# Reading a Nanobody Interface on a Rhodobacterales Nuclease-Domain Protein

The target is a nuclease domain-containing protein from Rhodobacterales, and the binder is a nanobody, a single antibody domain that reaches its target mostly through three loops, CDR1 to CDR3. Everything below is computed: the structures are models, the binding effects are predictions, and none of these proteins was made or tested.

Target sequence: MSYYNPHLMTKVVSSHIMKAANGKPCTLRIASFYPGHTCSSDDTTVGCHLSAGGKGTSTKETVLAVSFGCKACHDILDGRDWKRTEYIKEKYPMAFMERVLSSLIETQAMLVDDGLIVVPGAKILRSY

Starting nanobody: EVQLVESGGGLVQAGGSLRLSCVASGITLSITPMAWYRQPPGNERDWVATIIFDDTHYADSVKGRFTVSRDNAKNTLYLQMNSLEPEDTATYYCWDTFNGIWGQGTLVTVSS

Predicted complex (target, then binder):
């Protein structure tokens, strides 16, 4: 199951956006919800499509729903690390979903910083 | 913005106690998953303790000696360290898993 119906919306496909994850900090950061576990190093970070259950179809997924995930977080998101996935979803389902949503937003901000998302006429305001 | 400031580190004799503090701003600690990690000299950061809501978890090496807690009114995370051993010597960091923020660290040195 996905968070959206990919057959009812415009899809954006971009290898440049998927490759932008390389070397970036993980934005998913869901591994730390399992006690004693944490993100893998930044050199493991890849683009991760945000769909419920991580089930693939033959259709390409949109980069509008992508986060940057390290190996540890990506394995949890996709359910390959099934013990940690099960623990987190049973124990902290709301916090898990909130972190995933936040990762999407944070990834989009990084893509804006990289020039891979452009909003014509927008003013970019950086906080810190 | 989110900031984490650790304090309370120092030099202590083996068998002694210290309480570390991590003062948070820009977040509400009562609802934020937090952890303590430590980095011994010349080594990687090791997990020490985690607090998520009312649940606490500890590394085997500190179980029974260390207690993580928080004071929600002061927005402060604590690590009470008892029965300290020379192997506990490290820089201790608090970690905000929700925002991906580390504190600056506080050094604990346990002398034999």
């Amino acid at each position: 199951m996905s968070y959206y119906n990919p057959h009812l919306m415009t899809k954006v496909v971009s290898s440049h956006i998927m490759k932008a994850a390389n070397g970036k900090p993980c934005t998913l950061r869901i591994a730390s919800f399992y006690p004693g576990h944490t993100c893998s190093s930044d050199d493991t970070t890849v683009g991760c499509h945000l769909s419920a259950g991580g089930k693939g179809t033959s259709t390409k997924e949109t980069v509008l729903a992508v986060s940057f995930g390290c190996k540890a977080c990506h394995d949890i998101l996709d359910g390959r690390d099934w013990k940690r996935t099960e623990y987190i979803k049973e124990k902290y389902p709301m916090a898990f979903m909130e972190r995933v949503l936040s990762s999407l937003i944070e990834t989009q901000a990084m893509l804006v910083d990289d020039g891979l998302i452009v909003v014509p006429g927008a003013k970019i305001l950086r906080s810190y | 913005e989110v900031q984490l400031v650790e304090s309370g580190g120092g030099l202590v004799q083996a068998g002694g106690s210290l309480r570390l503090s991590c003062v948070a701003s820009g977040i509400t600690l009562s609802i934020t998953p937090m952890a303590w990690y430590r980095q011994p000299p010349g080594n990687e950061r090791d997990w020490v303790a985690t607090i998520i809501f009312d649940d606490t978890h500890y590394a085997d090496s500190v179980k029974g000696r260390f207690t993580v807690s928080r004071d929600n009114a002061k927005n402060t995370l604590y690590l009470q360290m008892n029965s300290l051993e020379p192997e506990d010597t490290a820089t201790y960091y608090c970690w905000d898993t929700f925002n991906g923020i580390w504190g600056q660290g506080t050094l604990v040195t346990v002398s034999s």

Residues are numbered sequentially along each chain as shown, not by an antibody numbering scheme.

In the starting model, the nanobody sat on a surface built from two helical stretches of the target and the loop that follows the first. CDR2 did much of the work. Its Ile52 lay against the target's Phe33 and Tyr92, and Phe53 also covered Tyr92. Asp55 formed a salt bridge with the target's Lys91 and a hydrogen bond with Tyr92, while His57 rested on Pro35. Trp47, from the framework, covered Pro35 and Gly36.

The other loops worked around Ser32 and Phe33. Pro33 in CDR1 touched the target's Phe33. In CDR3, Trp95 hydrogen-bonded to Ser32, Thr97 sat against the same serine, and Phe98 lay against Glu98 and Arg99 while its backbone hydrogen-bonded to Arg29 and Arg99. So the target offered a greasy, aromatic patch, a proline, and several charged residues around them.

Substitutions were then tried in sequence, each on the working design, meaning the best design so far by predicted binding.

## I52L, D55V and N99D

This mutant changed two CDR2 residues, Ile52 and Asp55, and one CDR3 residue, Asn99. Together the substitutions were predicted to be deleterious, and the working design stayed as it was. Ile52 had covered Phe33 and Tyr92, Asp55 had paired with Lys91, and Asn99 had only grazed Arg29. The model gave no reliable placement for the replacements. Valine has no charge to offer Lys91, which may have contributed, but the three effects cannot be separated.

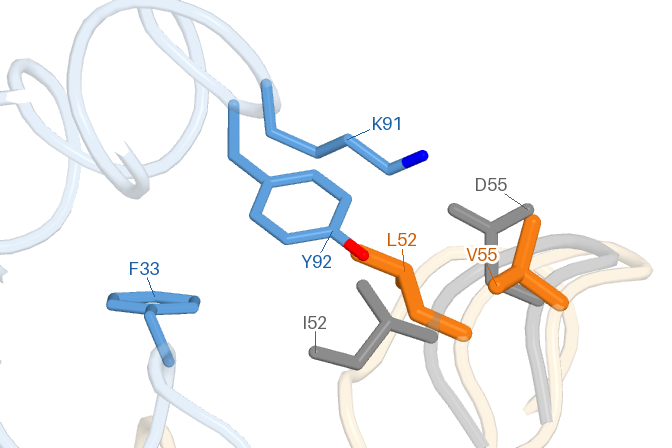
Close-up of I52L and D55V near the target's Phe33, Lys91 and Tyr92, with the old side chains in gray, the new ones in orange and the target's residues in blue. Dashes in these pictures mark polar contacts in a single prediction; only those that persist from model to model count as bonds in the text.

## F53Y, D55Y and G100F

Here two CDR2 residues became tyrosine and Gly100 in CDR3 became phenylalanine. Predicted binding was reduced, so the mutant was set aside. Phe53 had lain on the target's Tyr92, Asp55 had bridged to Lys91, and Gly100 had come only marginally near Arg29. None of the new side chains was placed with confidence. As with valine, a tyrosine at position 55 is uncharged and could not keep the salt bridge, a likely but unproven part of the loss.

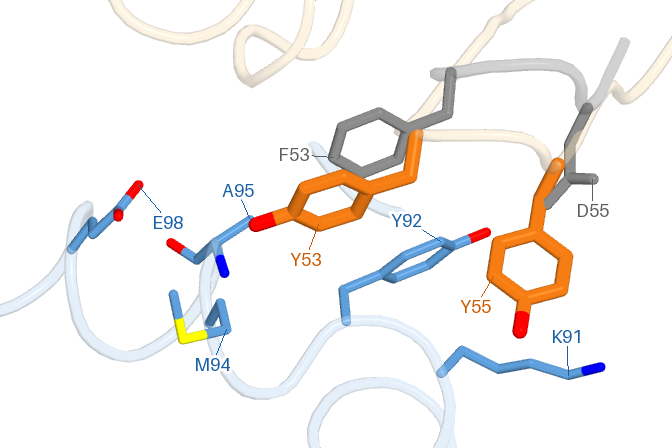
Close-up of F53Y and D55Y, with the target's Lys91, Tyr92, Met94, Ala95 and Glu98.

## H57L

This single substitution replaced His57, the CDR2 residue resting on the target's Pro35, with leucine. It was predicted to be harmful, and histidine was kept. The modelled position of Leu57 was not dependable, so there are no new contacts to compare. Leucine is nonpolar, which on its face should suit a proline, so the contacts leave this result unexplained.

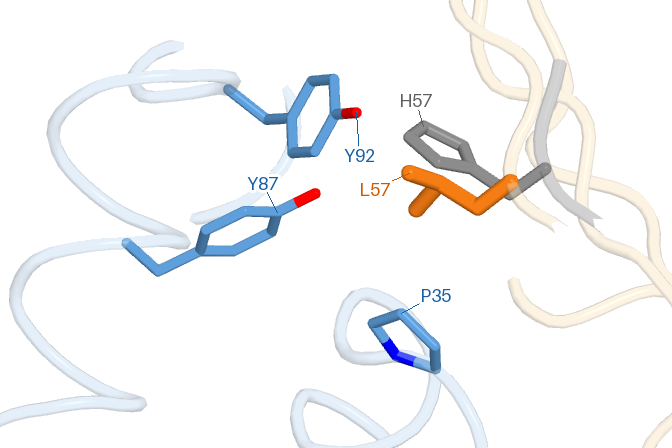
Close-up of H57L, with the target's Pro35, Tyr87 and Tyr92.

## G100T

Gly100, at the edge of CDR3 and barely in reach of Arg29, became threonine. The substitution was predicted to be beneficial, and the mutant became the working design. Thr100 itself made no lasting contact with the target. Elsewhere, the binder's Thr50 now touched Pro35, while Trp95 lost its hydrogen bond to Ser32 and the backbone of Phe98 lost its bond to Arg99. These changes do not explain the gain; any benefit may come from within the loop.

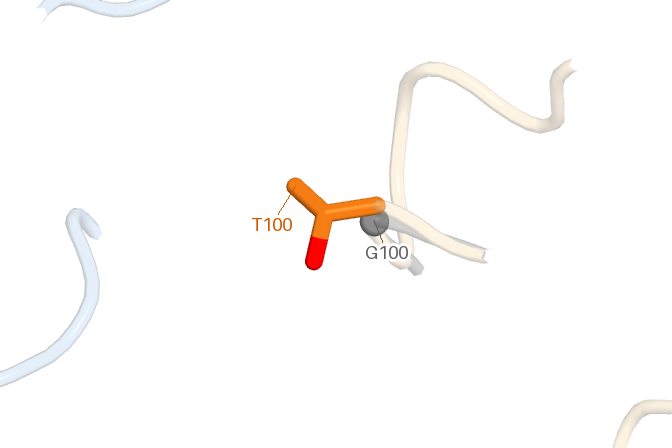
Close-up of G100T, where no target residue is close enough to be drawn.

## H57L, T97Q and F98D

This mutant returned to leucine at position 57 and added two CDR3 substitutions, T97Q and F98D. The predicted loss was large, and the working design was unchanged. Thr97 had hydrogen-bonded to Ser32 and rested on it. Phe98 had covered Phe33 and Arg99, with a backbone hydrogen bond to Arg29. No trustworthy pose emerged for the new residues. Aspartate could in principle attract the arginines, but it lacks the aromatic surface that phenylalanine offered Phe33, which may have mattered more.

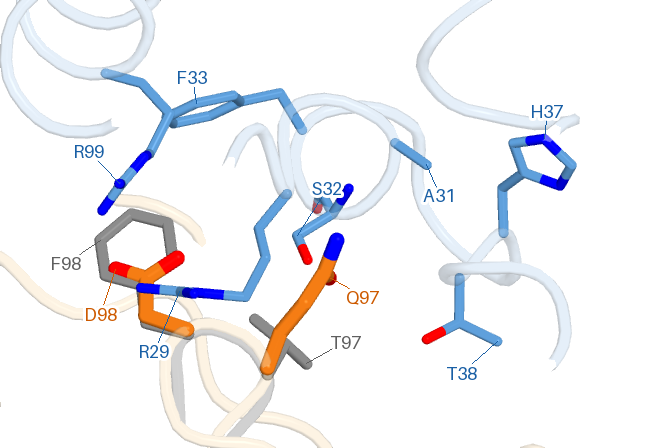
Close-up of T97Q and F98D, with the target's Arg29, Ala31, Ser32, Phe33, His37, Thr38 and Arg99.

## F53Y

Tested alone this time, F53Y added one hydroxyl group to the ring of the CDR2 residue that covered Tyr92 and Ala95. It was predicted to be deleterious, so phenylalanine remained. The placement of Tyr53 was uncertain. A plausible reason is that the added polar group was poorly matched to this largely nonpolar contact, especially beside Ala95.

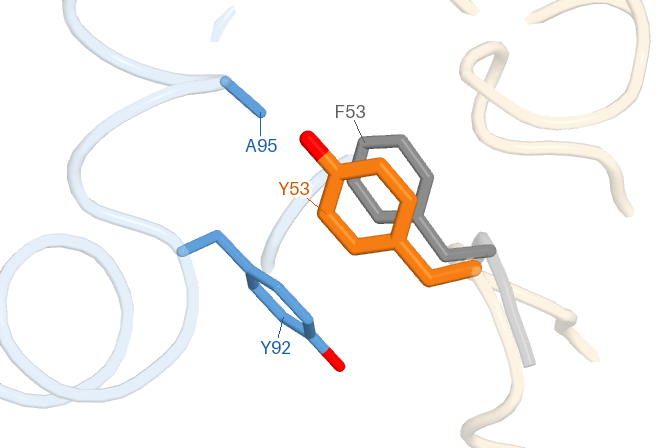
Close-up of F53Y, with the target's Tyr92 and Ala95.

## I52V, F53L and T97W

Two CDR2 residues were exchanged for other nonpolar ones, and Thr97 in CDR3 became tryptophan. Predicted binding was greatly reduced, and nothing was carried forward. Ile52 had held Phe33 and Tyr92, Phe53 had held Tyr92 and Ala95, and Thr97 had met Ser32 through a hydrogen bond and close contact. The model could not place the new side chains securely. Tryptophan is far larger than threonine and may not have fitted against Ser32, though the mutant does not show which substitution did the damage.

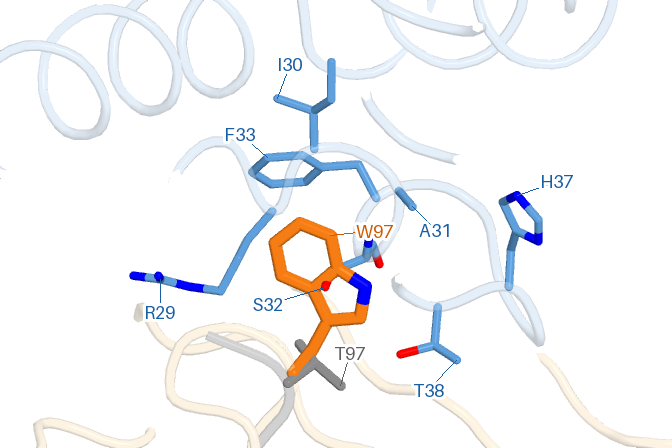
Close-up of T97W, with the target's Arg29, Ile30, Ala31, Ser32, Phe33, His37 and Thr38.

## I52R

Ile52, in the middle of the CDR2 contact with Phe33 and Tyr92, became arginine. The substitution was predicted to be strongly harmful, and isoleucine stayed. No confident arrangement was found for Arg52. The likely reason is simple: a long, positively charged side chain replaced a compact nonpolar one at an aromatic patch, with the target's positively charged Lys91 close by.

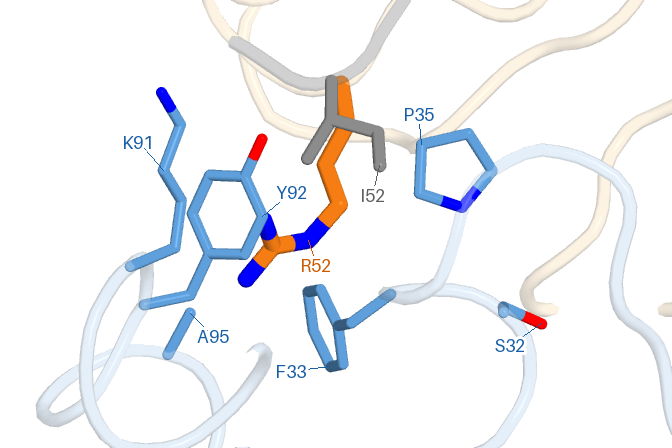
Close-up of I52R, with the target's Ser32, Phe33, Pro35, Lys91, Tyr92 and Ala95.

## P33I, I52R and F53G

This mutant paired I52R with a CDR1 substitution, P33I, and with F53G, which removed the whole side chain at position 53. A large loss was predicted, and the working design stood. Before the change, Pro33 and Ile52 had both touched Phe33, while Ile52 and Phe53 had covered Tyr92. The new interface could not be modelled with assurance. Arg52 had already been harmful alone; the absent aromatic ring at position 53 may have added to that, but its share is unknown.

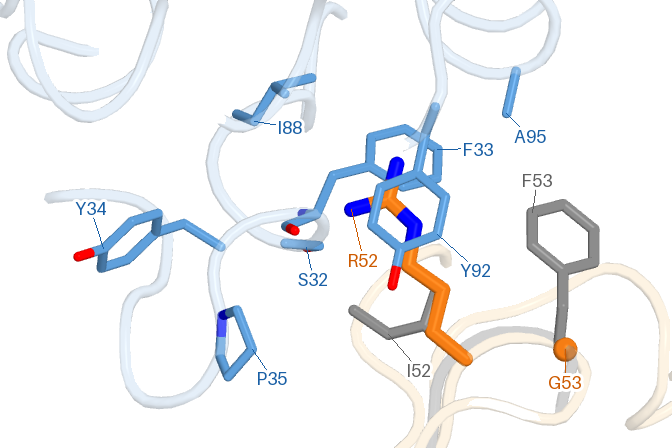
Close-up of I52R and F53G, with the target's Ser32, Phe33, Tyr34, Pro35, Ile88, Tyr92 and Ala95.

## H57F

His57 was replaced again, this time by phenylalanine. Predicted binding was improved, and H57F was carried forward. Phe57 kept the contact with the target's Pro35. Around it, Pro33 gained contact with Ser32, and Phe98 moved its contact from Phe33 to Arg29. Phenylalanine is less polar than histidine, which may suit the proline, but that cannot be the whole story because nonpolar leucine had failed here.

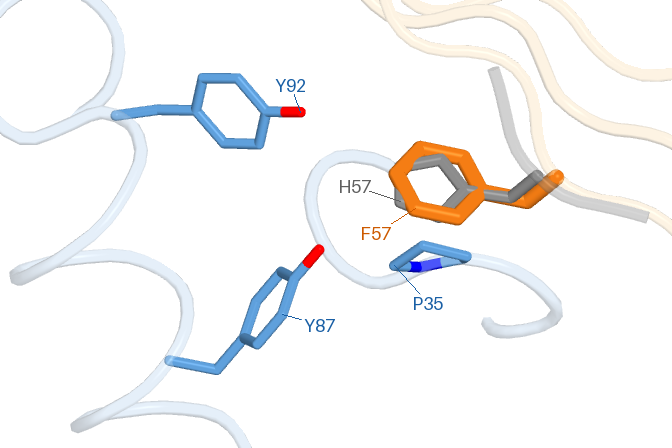
Close-up of H57F, with the target's Pro35, Tyr87 and Tyr92.

## F57L

Leucine was then tried in place of the new Phe57. The outcome was a large predicted loss, so phenylalanine was retained. The contact with Pro35 had been secure before, and no dependable one replaced it. Both side chains are nonpolar, which suggests that shape matters at this position as well as greasiness.

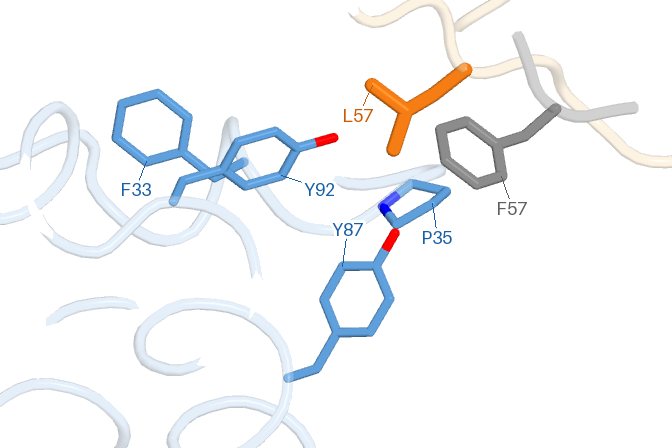
Close-up of F57L, with the target's Phe33, Pro35, Tyr87 and Tyr92.

## P33K, F53T and F57L

Lysine in CDR1 and threonine in CDR2 were combined with the same leucine at position 57. The set was predicted to be highly deleterious and was not kept. Pro33 had touched Ser32 and Phe33, Phe53 had covered Tyr92 and Ala95, and Phe57 had rested on Pro35. None of the replacements had a well-defined pose. F57L alone had already been very harmful, so this mutant says little about the other two, although both put polar groups where nonpolar ones had been.

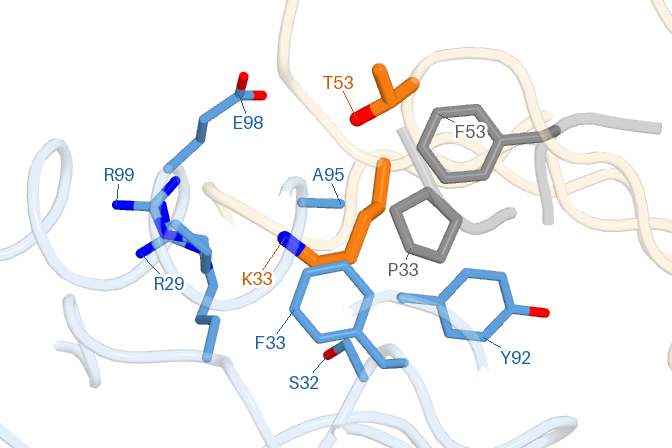
Close-up of P33K and F53T, with the target's Arg29, Ser32, Phe33, Tyr92, Ala95, Glu98 and Arg99.

## P33I

On its own, P33I exchanged one nonpolar CDR1 residue for another. It was predicted to be neutral, and the working design kept its proline. Ile33 touched the same target residues, Ser32 and Phe33, which fits the flat result. Other contacts traded places. Tyr37 of the binder gained a hydrogen bond to Thr38 as Trp95 lost one, and Phe98 regained Phe33 and a backbone bond to Arg99 but left Arg29. Ile52 also lost its touch on Pro35.

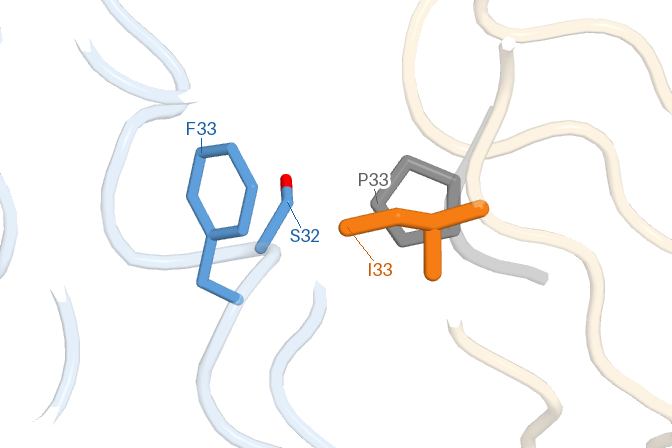
Close-up of P33I, with the target's Ser32 and Phe33.

## T100V

Thr100, which only skimmed the target's Pro25 and Asp42, became valine, a side chain of similar size without the hydroxyl. Predicted binding was reduced, and threonine stayed. Val100 did make a firmer contact, with Arg29, and Phe98 regained Phe33. In exchange, Phe98 left Arg29, Pro33 lost Ser32 and Ile52 lost Pro35. A nonpolar side chain beside a charged arginine was probably a poor trade for those contacts.

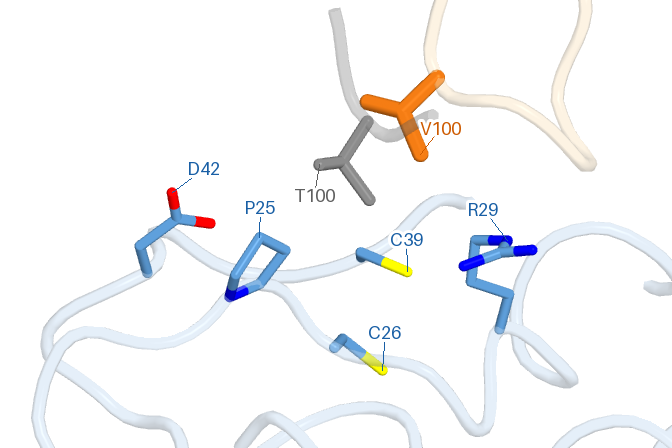
Close-up of T100V, with the target's Pro25, Cys26, Arg29, Cys39 and Asp42.

## T50V, F53I and F98L

This mutant altered Thr50 and Phe53 in CDR2 and Phe98 in CDR3. The combination was predicted to be severely harmful and was dropped. Val50 lost Thr50's contact with Pro35, Ile53 kept Tyr92 but lost Ala95, and Leu98 kept Arg29, adding a backbone hydrogen bond to it, but lost Arg99. Trp47 also came away from Pro35, and Trp95 lost its hydrogen bond to Thr38. Two aromatic rings were removed at once, a probable cause that cannot be assigned to either position.

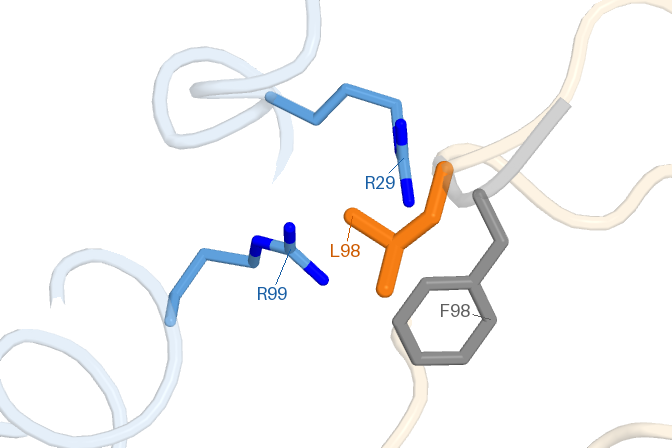
Close-up of F98L, with the target's Arg29 and Arg99.

## W95Y

Trp95, the CDR3 residue that touched Thr38 and hydrogen-bonded to it, was replaced by tyrosine. The substitution was predicted to be helpful and joined the working design. Tyr95 preserved both interactions with Thr38. Meanwhile Phe53 gained contact with Phe33, and Phe98 gained contact with Ser32. Tyrosine is smaller than tryptophan but still aromatic and able to hydrogen-bond, so it may have left its neighbors more room to settle.

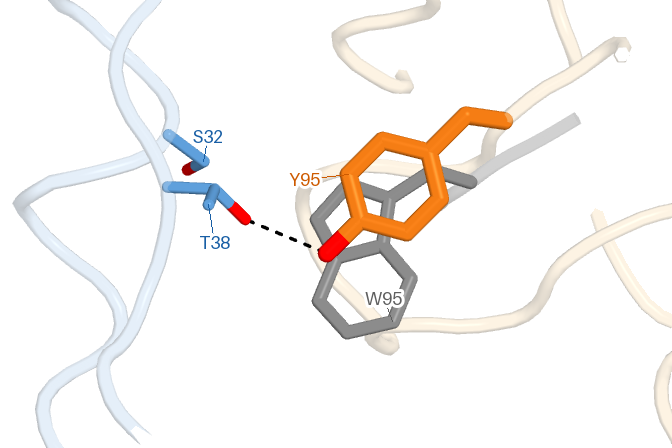
Close-up of W95Y, with the target's Ser32 and Thr38.

## T97N

Thr97, resting on Ser32, became asparagine. Despite a new hydrogen bond from Asn97 to the backbone of Ser32, a large loss was predicted, and threonine was kept. The contacts lost elsewhere offer a likely reason: Phe53 left Phe33, Tyr95 gave up its hydrogen bond to Thr38, and Phe98 left Arg29. One added polar interaction apparently did not repay them.

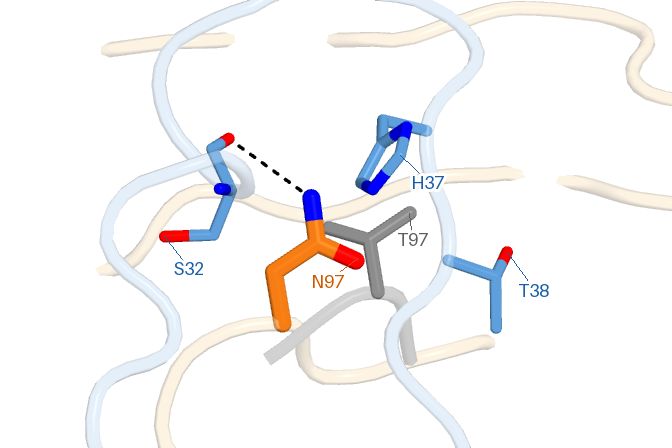
Close-up of T97N, with the target's Ser32, His37 and Thr38.

## T50N, F57V and T97N

Asparagine returned at position 97, now alongside T50N and F57V in CDR2. This time the mutant was predicted to be beneficial, and all three substitutions entered the working design. Asn50 kept Thr50's contact with Pro35 and added a hydrogen bond to the backbone of Gly36. Asn97 bonded to the backbone of both Ser32 and His37, and Val57 still covered Pro35. Asparagine's polar side chain suits exposed backbone groups, which may explain part of the gain, but the credit belongs to the set.

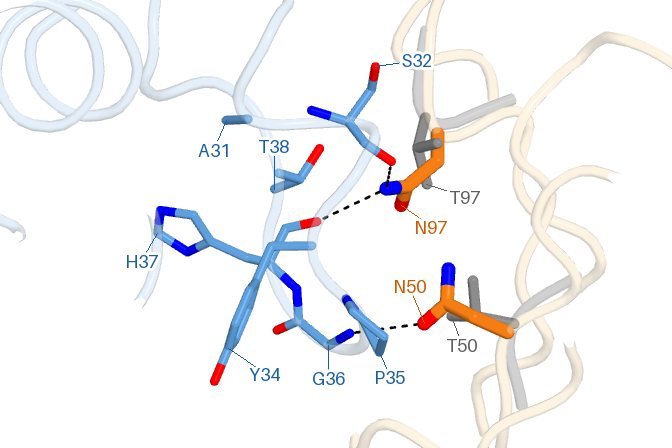
Close-up of T50N and T97N, with the target's Ala31, Ser32, Tyr34, Pro35, Gly36, His37 and Thr38.

## V57F

This substitution put phenylalanine back at position 57 while leaving both asparagines in place. It was predicted to be strongly deleterious, so valine stayed. Phe57 still touched Pro35, but the framework's Trp47 lost its own contact with that proline. Phenylalanine is much bulkier than valine and probably crowded this shared spot. The same residue had helped when positions 50 and 97 were both threonine, so its value depended on its surroundings.

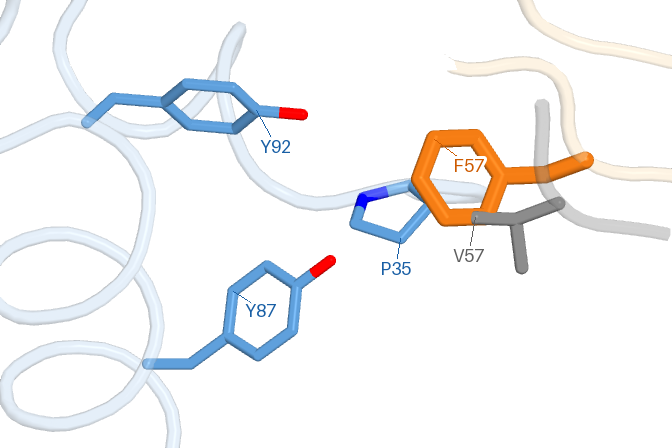
Close-up of V57F, with the target's Pro35, Tyr87 and Tyr92.

## The best design

The best design was therefore the mutant that brought in T50N, F57V and T97N. Relative to the start, it carries T50N, H57V, W95Y, T97N and G100T, and its predicted binding is far better. The model places its interface with confidence.

Final nanobody: EVQLVESGGGLVQAGGSLRLSCVASGITLSITPMAWYRQPPGNERDWVANIIFDDTVYADSVKGRFTVSRDNAKNTLYLQMNSLEPEDTATYYCYDNFNTIWGQGTLVTVSS

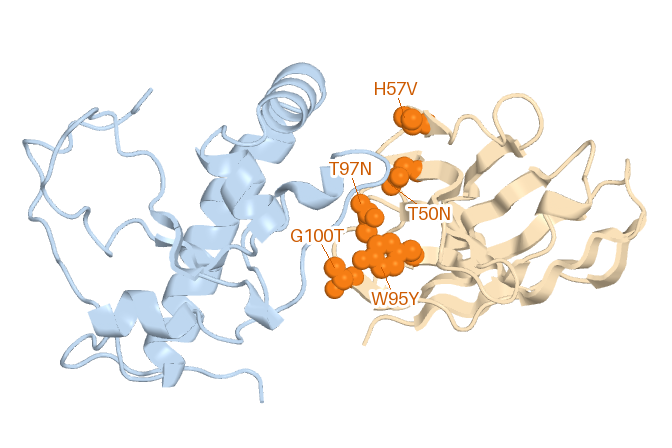
The whole final complex, with the target in pale blue, the binder in pale orange and the side chains that differ from the start as orange spheres.

## What this target wants from a binder

The predictions favor a nonpolar center in CDR2. Ile52 serves the patch formed by the target's Phe33, Pro35 and Tyr92, and arginine there was very harmful on its own. Phe53 covers Phe33, Tyr92 and Ala95; even the small step to tyrosine cost predicted binding, and every other replacement came in a losing combination. Beside them, Asp55 pairs with Lys91 and Tyr92. An acid is the sensible choice there, although its replacements were never tested alone.

Around Pro35, fit matters as much as polarity. Position 57 favors a compact nonpolar valine when Asn50 and Asn97 are present, whereas phenylalanine worked only in the earlier setting and leucine failed in every mutant that carried it. Trp47 needs to keep its place on the same proline.

The loop after Phe33 offers backbone groups to polar side chains. Asn50 reaches Gly36, and Asn97 reaches Ser32 and His37. Asn97 was harmful alone, so the pattern to copy is the set with Asn50 and Val57, not the single substitution. Tyr95 suits Thr38 better than tryptophan did.

At the edge, Phe98 lies against Arg29, Ser32 and Arg99, and an aromatic residue looks worth keeping, though its replacements were tried only in groups. Asn99 hydrogen-bonds to Arg29 in the final model. Position 100 favors threonine over glycine or valine, for reasons the contacts do not settle. Position 33 tolerates proline or isoleucine.

What the predictions advise against is positive charge at position 52, added polarity at position 53, and bulk at position 57 once the two asparagines are in place.